How can an antibody grip a helical surface where aromatic rings and small residues lie among acidic and basic side chains? It must cover the greasy patches without stranding charges away from water. The target here is the NIF system FeS cluster assembly NifU C-terminal domain-containing protein.

Target sequence: MKSRIIQSLEGIRPALQFDGGDVELVVVDEVEKSVTVRLRGACACCPGAQATLEYGVARAIRQAVPEIKEVKAVI

Starting antibody Fv: VH: QVELVQSGAEVKKPGESLKISCKGSGYTFGLHVMGWVRQAPGKGLEWMGEIWIPISNIEYSPSFQGQVTISADKSISTAYLQWSSLKASDTAMYYCARISIKHISFEYWGQGTLVTVSS VL: DIALTQPASVSGSPGQSITISCTGTSSNIRDYNWVSWYQQHPGKAPKLMIYEVSKRPSGVSNRFSGSKSGNTASLTISGLQAEDEADYYCSSYTRSEDQFVFGGGTKLTVL

Co-folded model of the target and the binder:
Amino acid sequence: MKSRIIQSLEGIRPALQFDGGDVELVVVDEVEKSVTVRLRGACACCPGAQATLEYGVARAIRQAVPEIKEVKAVI
Amino acid sequence: QVELVQSGAEVKKPGESLKISCKGSGYTFGLHVMGWVRQAPGKGLEWMGEIWIPISNIEYSPSFQGQVTISADKSISTAYLQWSSLKASDTAMYYCARISIKHISFEYWGQGTLVTVSS
Amino acid sequence: DIALTQPASVSGSPGQSITISCTGTSSNIRDYNWVSWYQQHPGKAPKLMIYEVSKRPSGVSNRFSGSKSGNTASLTISGLQAEDEADYYCSSYTRSEDQFVFGGGTKLTVL
């Protein structure tokens, strides 16, 4: 599970970096099927952070690991 | 400057196959999302689906799932929309548009490809 | 149903302000700020006019503004000009369905 999530995040990082942002894996909870990430740079601003998390990062993770139920961000 | 250039107009008969193209320039093609939008003559815009080129992920509108194939070739900065068997109801203008992840919007549009399907 | 409803047509005189509505649901308008607006002149590709409900891309006149209230987003064009005569489409992304949707479009006539 964790290795597939890491590969998924590495796949999208160049796209985020193009926009001046980035993403960092914080924790994978294999019991609750949840992933916590931290958004960096331009992707961390309030309106863009939710779009990046929901449309970008969470989509990439669920595509790679369909059993993930929740993707959330921390500061 | 970002530019999306689509292939030329097509006149086809029902049952024929077709693959239309959208070439992106002025940006790093492989780092972006490309959407496809249909507009039937005199009608509104319809989102058909999109390809997440960095991860080769494809999402289709339920209305178009199984009707078309979306793909891309990073080596030539080109996205594709294709049909295995055209119907008269596929007569429409087809646009490619680059989708912003950060803003969730269709930022840049191709000029459109008119597809006409008739006997 | 994730449909976005727009009036079929609106009209105004040069110099007036007009408003085009786009009514959806809690899941595609009220609870998220992912509404965008597109202008399409006859025979041309659509052009992004407003994103994130109320933001203008570079190069779009400040005569165009956007807002929302409840399940309805609005595009307002102030100081109406002849070149504003076009079709206008709203769009949203519906997170629960992972779909974009466009409204049916509104024909703006400048009288």

All structures and binding effects are computed, so they are presumably sensible estimates, but none is a measurement. Binder residues are marked VH or VL and numbered sequentially along each chain; unmarked residues belong to the target.

## Variant 1: VH Leu31Ser

VH Leu31, in CDR-H1, rests against the target's Pro14 and Phe18. What happens when it becomes a small, polar serine?

Prediction: Predicted affinity holds steady, and the starting design stays. Serine keeps Pro14 but loses Phe18, perhaps cheaply because VH His32 also covers that ring.

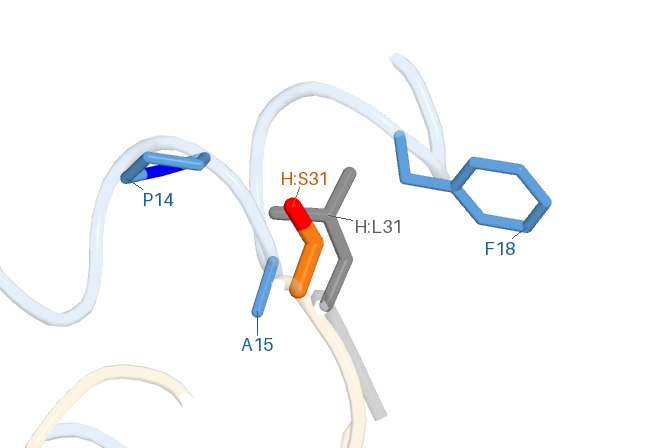
VH Leu31Ser, with the old side chain gray, the new one orange, and target Pro14, Ala15 and Phe18 blue. Here and below, any dashes link polar atoms that lie close in one sampled model; the description keeps to bonds found in a majority of the models.

## Variant 2: VH Pro54Gln/VL Tyr93Ile

VH Pro54 in CDR-H2 touches Ala15, while VL Tyr93 in CDR-L3 lies against Tyr55 and hydrogen-bonds to Arg59. What follows from substituting glutamine and isoleucine, respectively?

Prediction: Predicted affinity falls sharply, and both mutations are dropped. The complex cannot be modelled reliably, so the new contacts are unknown. Losing tyrosine's ring and hydroxyl or proline's rigidity could be responsible.

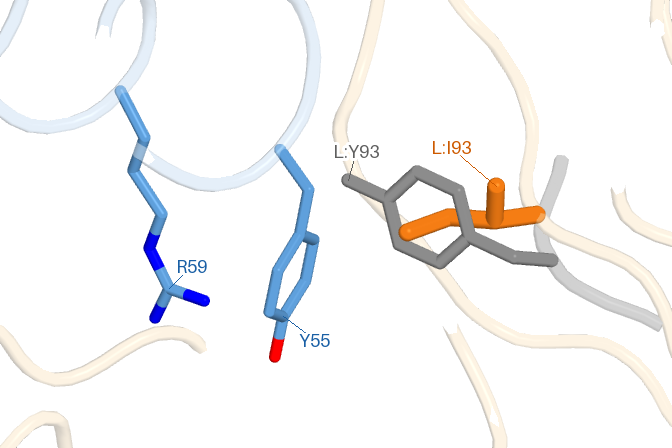
VL Tyr93Ile with target Tyr55 and Arg59.

## Variant 3: VH Ile101Leu

VH Ile101, in CDR-H3, sits against Tyr55. Does its isomer leucine behave differently?

Prediction: Modelled affinity is about the same, so isoleucine remains. Leucine also meets Tyr55, suggesting that either branching pattern fits. VH Glu59 loses its salt bridge to Arg59 without evident cost.

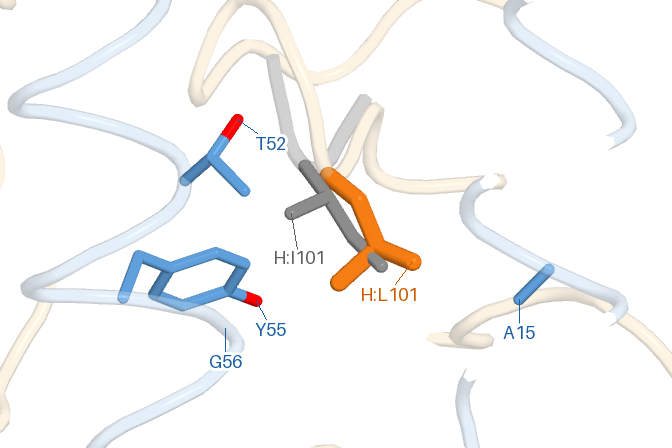
VH Ile101Leu with target Ala15, Thr52, Tyr55 and Gly56.

## Variant 4: VH Trp52Phe

In CDR-H2, VH Trp52 covers Tyr55 and Gly56. What does phenylalanine's smaller ring do here?

Prediction: Predicted affinity rises greatly, making this the best design so far. Phenylalanine contacts Tyr55 and Arg59. The VH Ile55 backbone gains a hydrogen bond to Gln63, while VH Asn57 loses its own and settles against Arg59. The salt bridge from VH Glu59 to Arg59 disappears. A smaller ring may let the loop seat better against the helix.

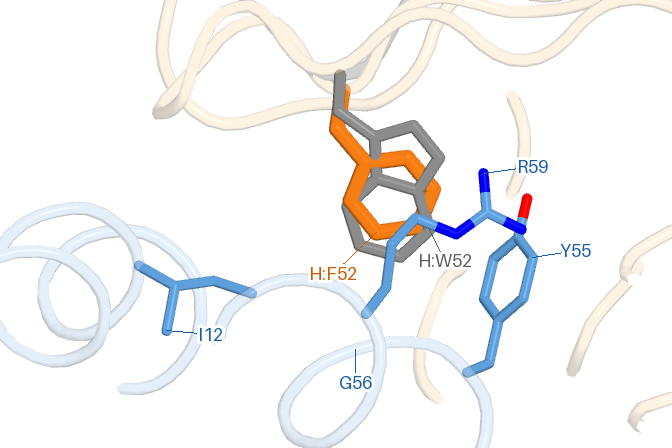
VH Trp52Phe with target Ile12, Tyr55, Gly56 and Arg59.

## Variant 5: VL Asp98Arg

VL Asp98, in CDR-L3, only grazes Arg59. What comes of reversing its charge with arginine?

Prediction: Computed affinity rises, and the mutation is carried forward. Arginine lies against Arg62, a like-charge pairing that does not readily explain the gain. Changes elsewhere may contribute: VH Asn57 now hydrogen-bonds to Arg59 and Gln63, and VL Arg95 is no longer close to Arg62, although VH Ile55 loses touch with Ile12.

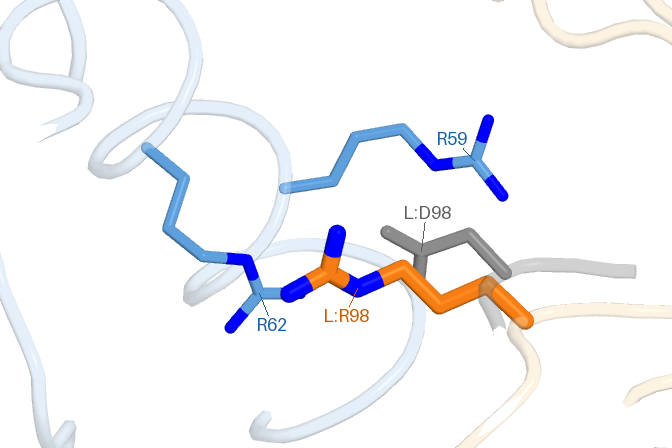
VL Asp98Arg with target Arg59 and Arg62.

## Variant 6: VH Thr28Pro/VL Phe100Ile

VH Thr28 in CDR-H1 has no consistent target contact, and VL Phe100 in CDR-L3 leans on Tyr55. How do proline and isoleucine fare in their places?

Prediction: Together they raise predicted affinity, and both join the best design so far. Proline reaches Phe18, while isoleucine retains Tyr55. VH Phe52 trades Tyr55 for Ala15, and VH Ile55 regains Ile12. Arg59 loses its hydrogen bond with VH Asn57 and its packing with VH Glu59. Broader nonpolar contact may explain the gain, but neither mutation can be credited alone.

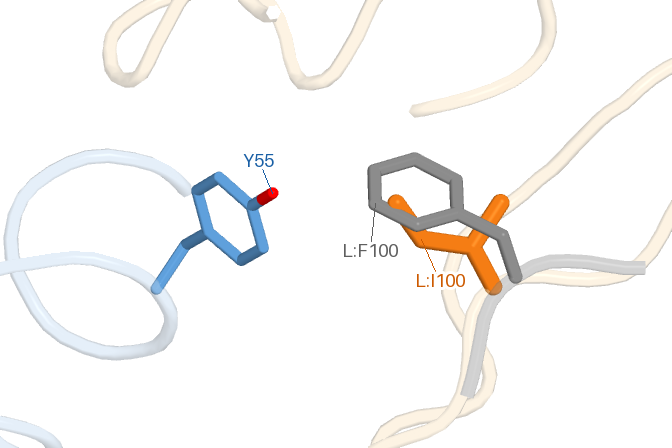
VL Phe100Ile with target Tyr55.

## Variant 7: VH Ile101Leu

VH Ile101 still adjoins Tyr55. What does leucine do in this altered background?

Prediction: Again, expected affinity hardly moves, and isoleucine stays. Leucine keeps Tyr55 and adds a backbone-to-backbone hydrogen bond with Thr52, which may merely replace a bond to water.

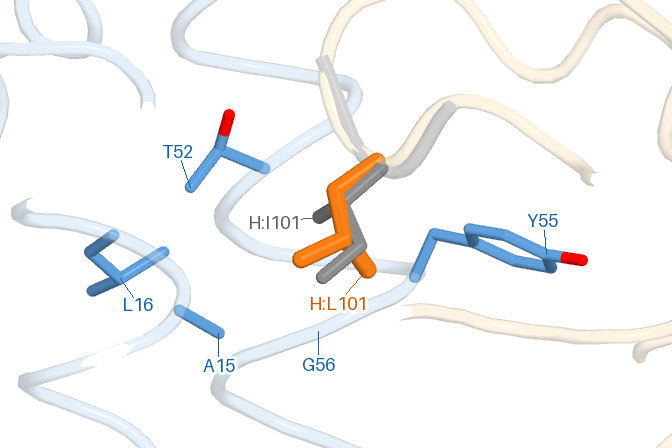
VH Ile101Leu with target Ala15, Leu16, Thr52, Tyr55 and Gly56.

## Variant 8: VL Arg95Thr

VL Arg95, in CDR-L3, presses against Glu54 and forms a salt bridge with it. What if neutral threonine takes over?

Prediction: There is no clear shift in predicted affinity, so arginine is retained. Threonine touches Glu54 without the bridge, whose attraction may only just repay the cost of taking water from both charges.

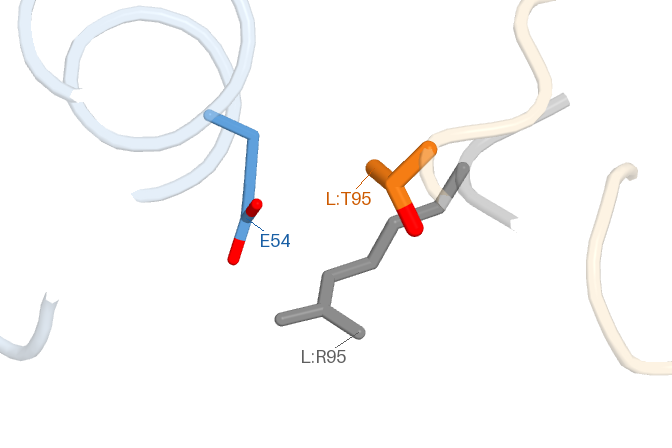
VL Arg95Thr with target Glu54.

## Variant 9: VH Lys102Arg/VL Arg95Ser

VH Lys102 in CDR-H3 contacts Asp19, and VL Arg95 pairs with Glu54. What results from arginine at the first position and serine at the second?

Prediction: The pair leaves modelled affinity level and is set aside. Arginine maintains the Asp19 contact, and serine touches and hydrogen-bonds to Glu54. Each may be an adequate substitute, though opposing effects could also cancel.

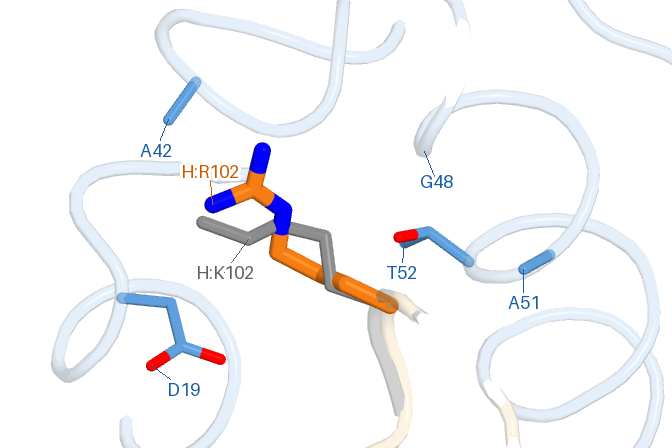
VH Lys102Arg with target Asp19, Ala42, Gly48, Ala51 and Thr52.

## Variant 10: VL Arg95Ala

Alanine offers only a methyl group. How does it compare with VL Arg95 and its salt bridge to Glu54?

Prediction: The two have similar predicted affinity, and alanine is not adopted. It still touches Glu54, so a polar side chain appears unnecessary here.

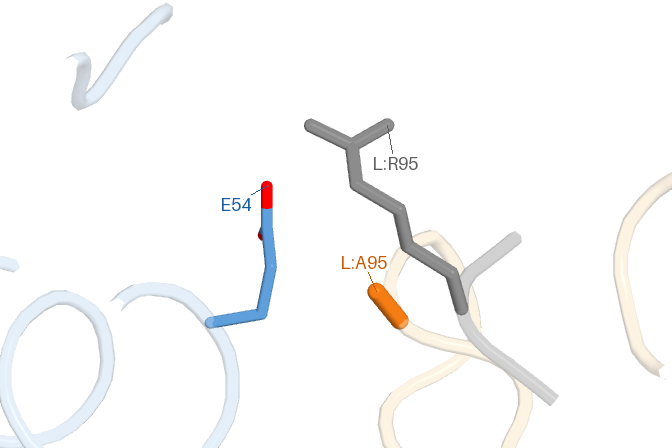
VL Arg95Ala with target Glu54.

## Variant 11: VL Arg95Lys

Lysine carries its positive charge on a compact amino group. What happens when it replaces VL Arg95 opposite Glu54?

Prediction: Computed affinity is essentially unchanged, and arginine stays. Lysine preserves both packing and salt bridge, yet fares like the neutral replacements, implying that this charge pair contributes little overall.

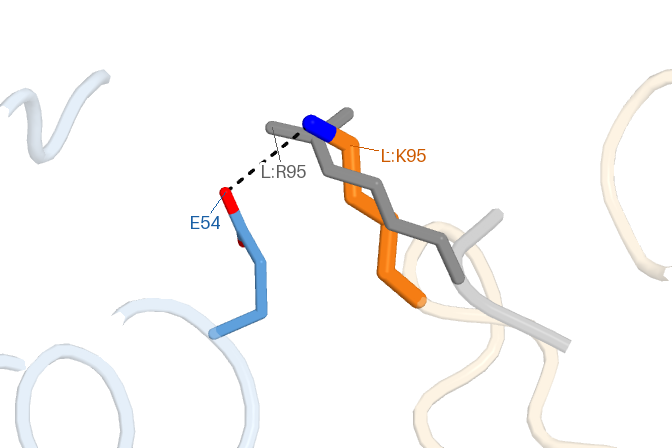
VL Arg95Lys with target Glu54.

## Variant 12: VH Lys102Ser

VH Lys102 extends to Asp19. What is the effect of shortening it to serine?

Prediction: Predicted affinity neither rises nor falls appreciably, so lysine remains. Serine only brushes Asp19, Gly48, Ala51 and Thr52, suggesting that length and charge are both dispensable here.

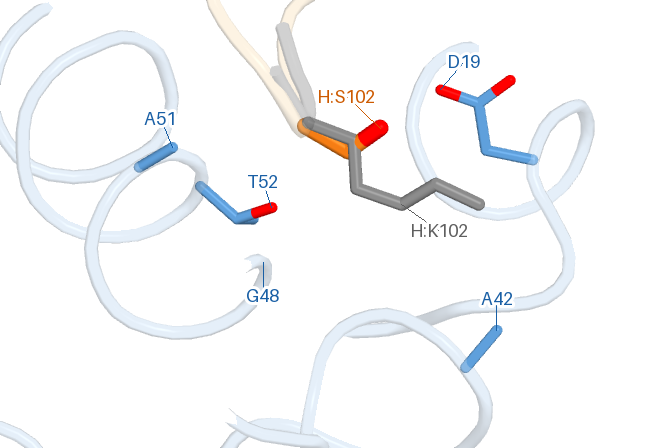
VH Lys102Ser with target Asp19, Ala42, Gly48, Ala51 and Thr52.

## Variant 13: VL Asp31Ile/Tyr32Phe

In CDR-L1, VL Asp31 skims Gln50 and VL Tyr32 rests on it. How do the less polar isoleucine and phenylalanine compare?

Prediction: Expected affinity roughly matches that of the best design so far, and neither is kept. Isoleucine finds no lasting contact, while phenylalanine stays on Gln50. The ring probably provides that contact without needing a hydroxyl.

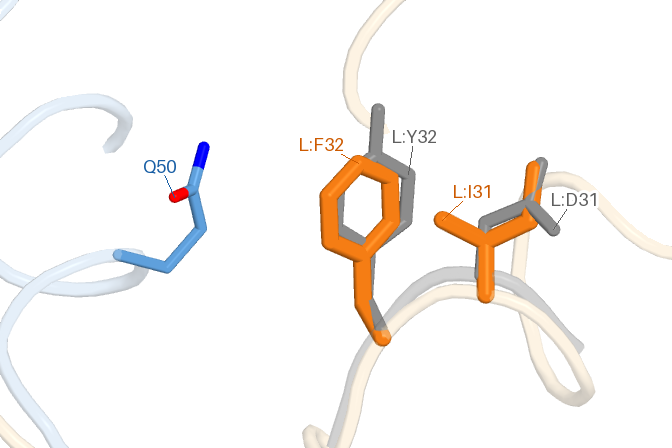
VL Asp31Ile/Tyr32Phe with target Gln50.

## Variant 14: VH Pro54Thr

VH Pro54 now makes only glancing contact with Gly11 and Ala15. What does the more flexible threonine change?

Prediction: Little changes in predicted affinity, and proline stays. Threonine settles on Ala15, VH Glu50 packs against Arg59, and VH Asn57 hydrogen-bonds to that arginine, while VH Ile55 loses Gly11. This tolerance casts suspicion on VL Tyr93Ile in variant 2, although glutamine was never tried alone.

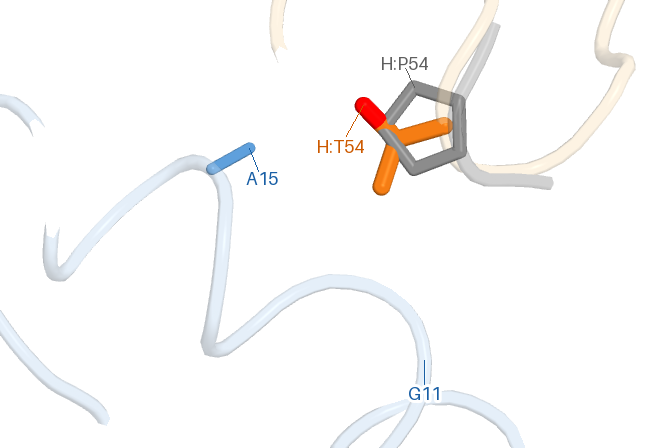
VH Pro54Thr with target Gly11 and Ala15.

## Variant 15: VH Asn57Asp

VH Asn57, in CDR-H2, lies against Arg59 and Gln63 and hydrogen-bonds to the latter. What does aspartate's negative charge do?

Prediction: Modelled affinity stays about level, so asparagine is kept. Aspartate touches both residues but exchanges the hydrogen bond for a salt bridge to Arg59, and VH Ile55 gains packing with Gln63. The gains and losses plausibly balance.

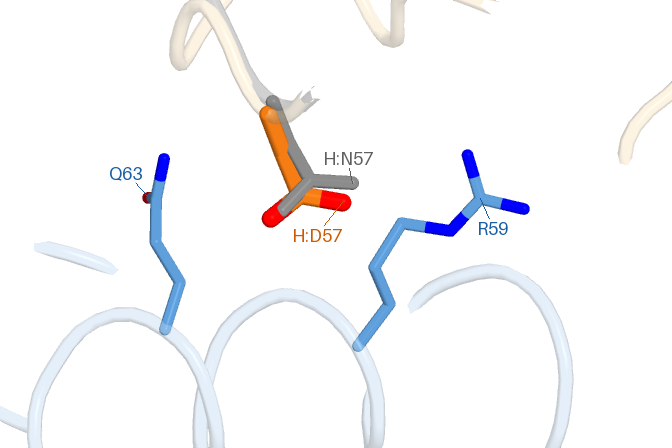
VH Asn57Asp with target Arg59 and Gln63.

## What the target wants

The best design overall is variant 6, carrying VH Thr28Pro/Trp52Phe and VL Asp98Arg/Phe100Ile. Its predicted affinity is far above that of the start, and its interface is modelled with confidence.

Final sequences: VH: QVELVQSGAEVKKPGESLKISCKGSGYPFGLHVMGWVRQAPGKGLEWMGEIFIPISNIEYSPSFQGQVTISADKSISTAYLQWSSLKASDTAMYYCARISIKHISFEYWGQGTLVTVSS VL: DIALTQPASVSGSPGQSITISCTGTSSNIRDYNWVSWYQQHPGKAPKLMIYEVSKRPSGVSNRFSGSKSGNTASLTISGLQAEDEADYYCSSYTRSERQIVFGGGTKLTVL

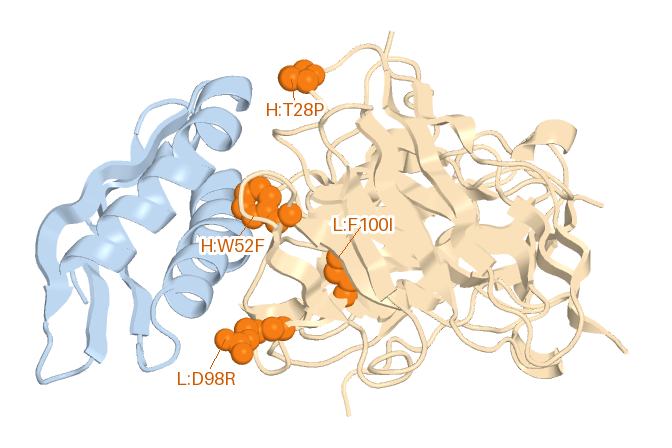
The whole final complex, with the target pale blue, the binder pale orange, and side chains that differ from the start as orange spheres.

The predictions favor a largely nonpolar enclosure for Tyr55, built from VH Ile99, VH Ile101, VH Ile104, VL Tyr93 and VL Ile100. VH Glu50 adds a hydrogen bond to Tyr55 and a salt bridge to Arg59, though no variant tests its contribution.

The clearest preference is for phenylalanine over tryptophan at VH 52, where the ring finally meets Ile12, Ala15 and Arg59. Arginine is preferred to aspartate at VL 98 despite nearby Arg62. Proline at VH 28, against Phe18, is favored in combination with isoleucine at VL 100.

VL 95 accepts small or positively charged side chains, and salt bridges there or at VH 57 bring no clear predicted benefit. The predictions argue against extra bulk at VH 52 and against combining VH Pro54Gln with VL Tyr93Ile.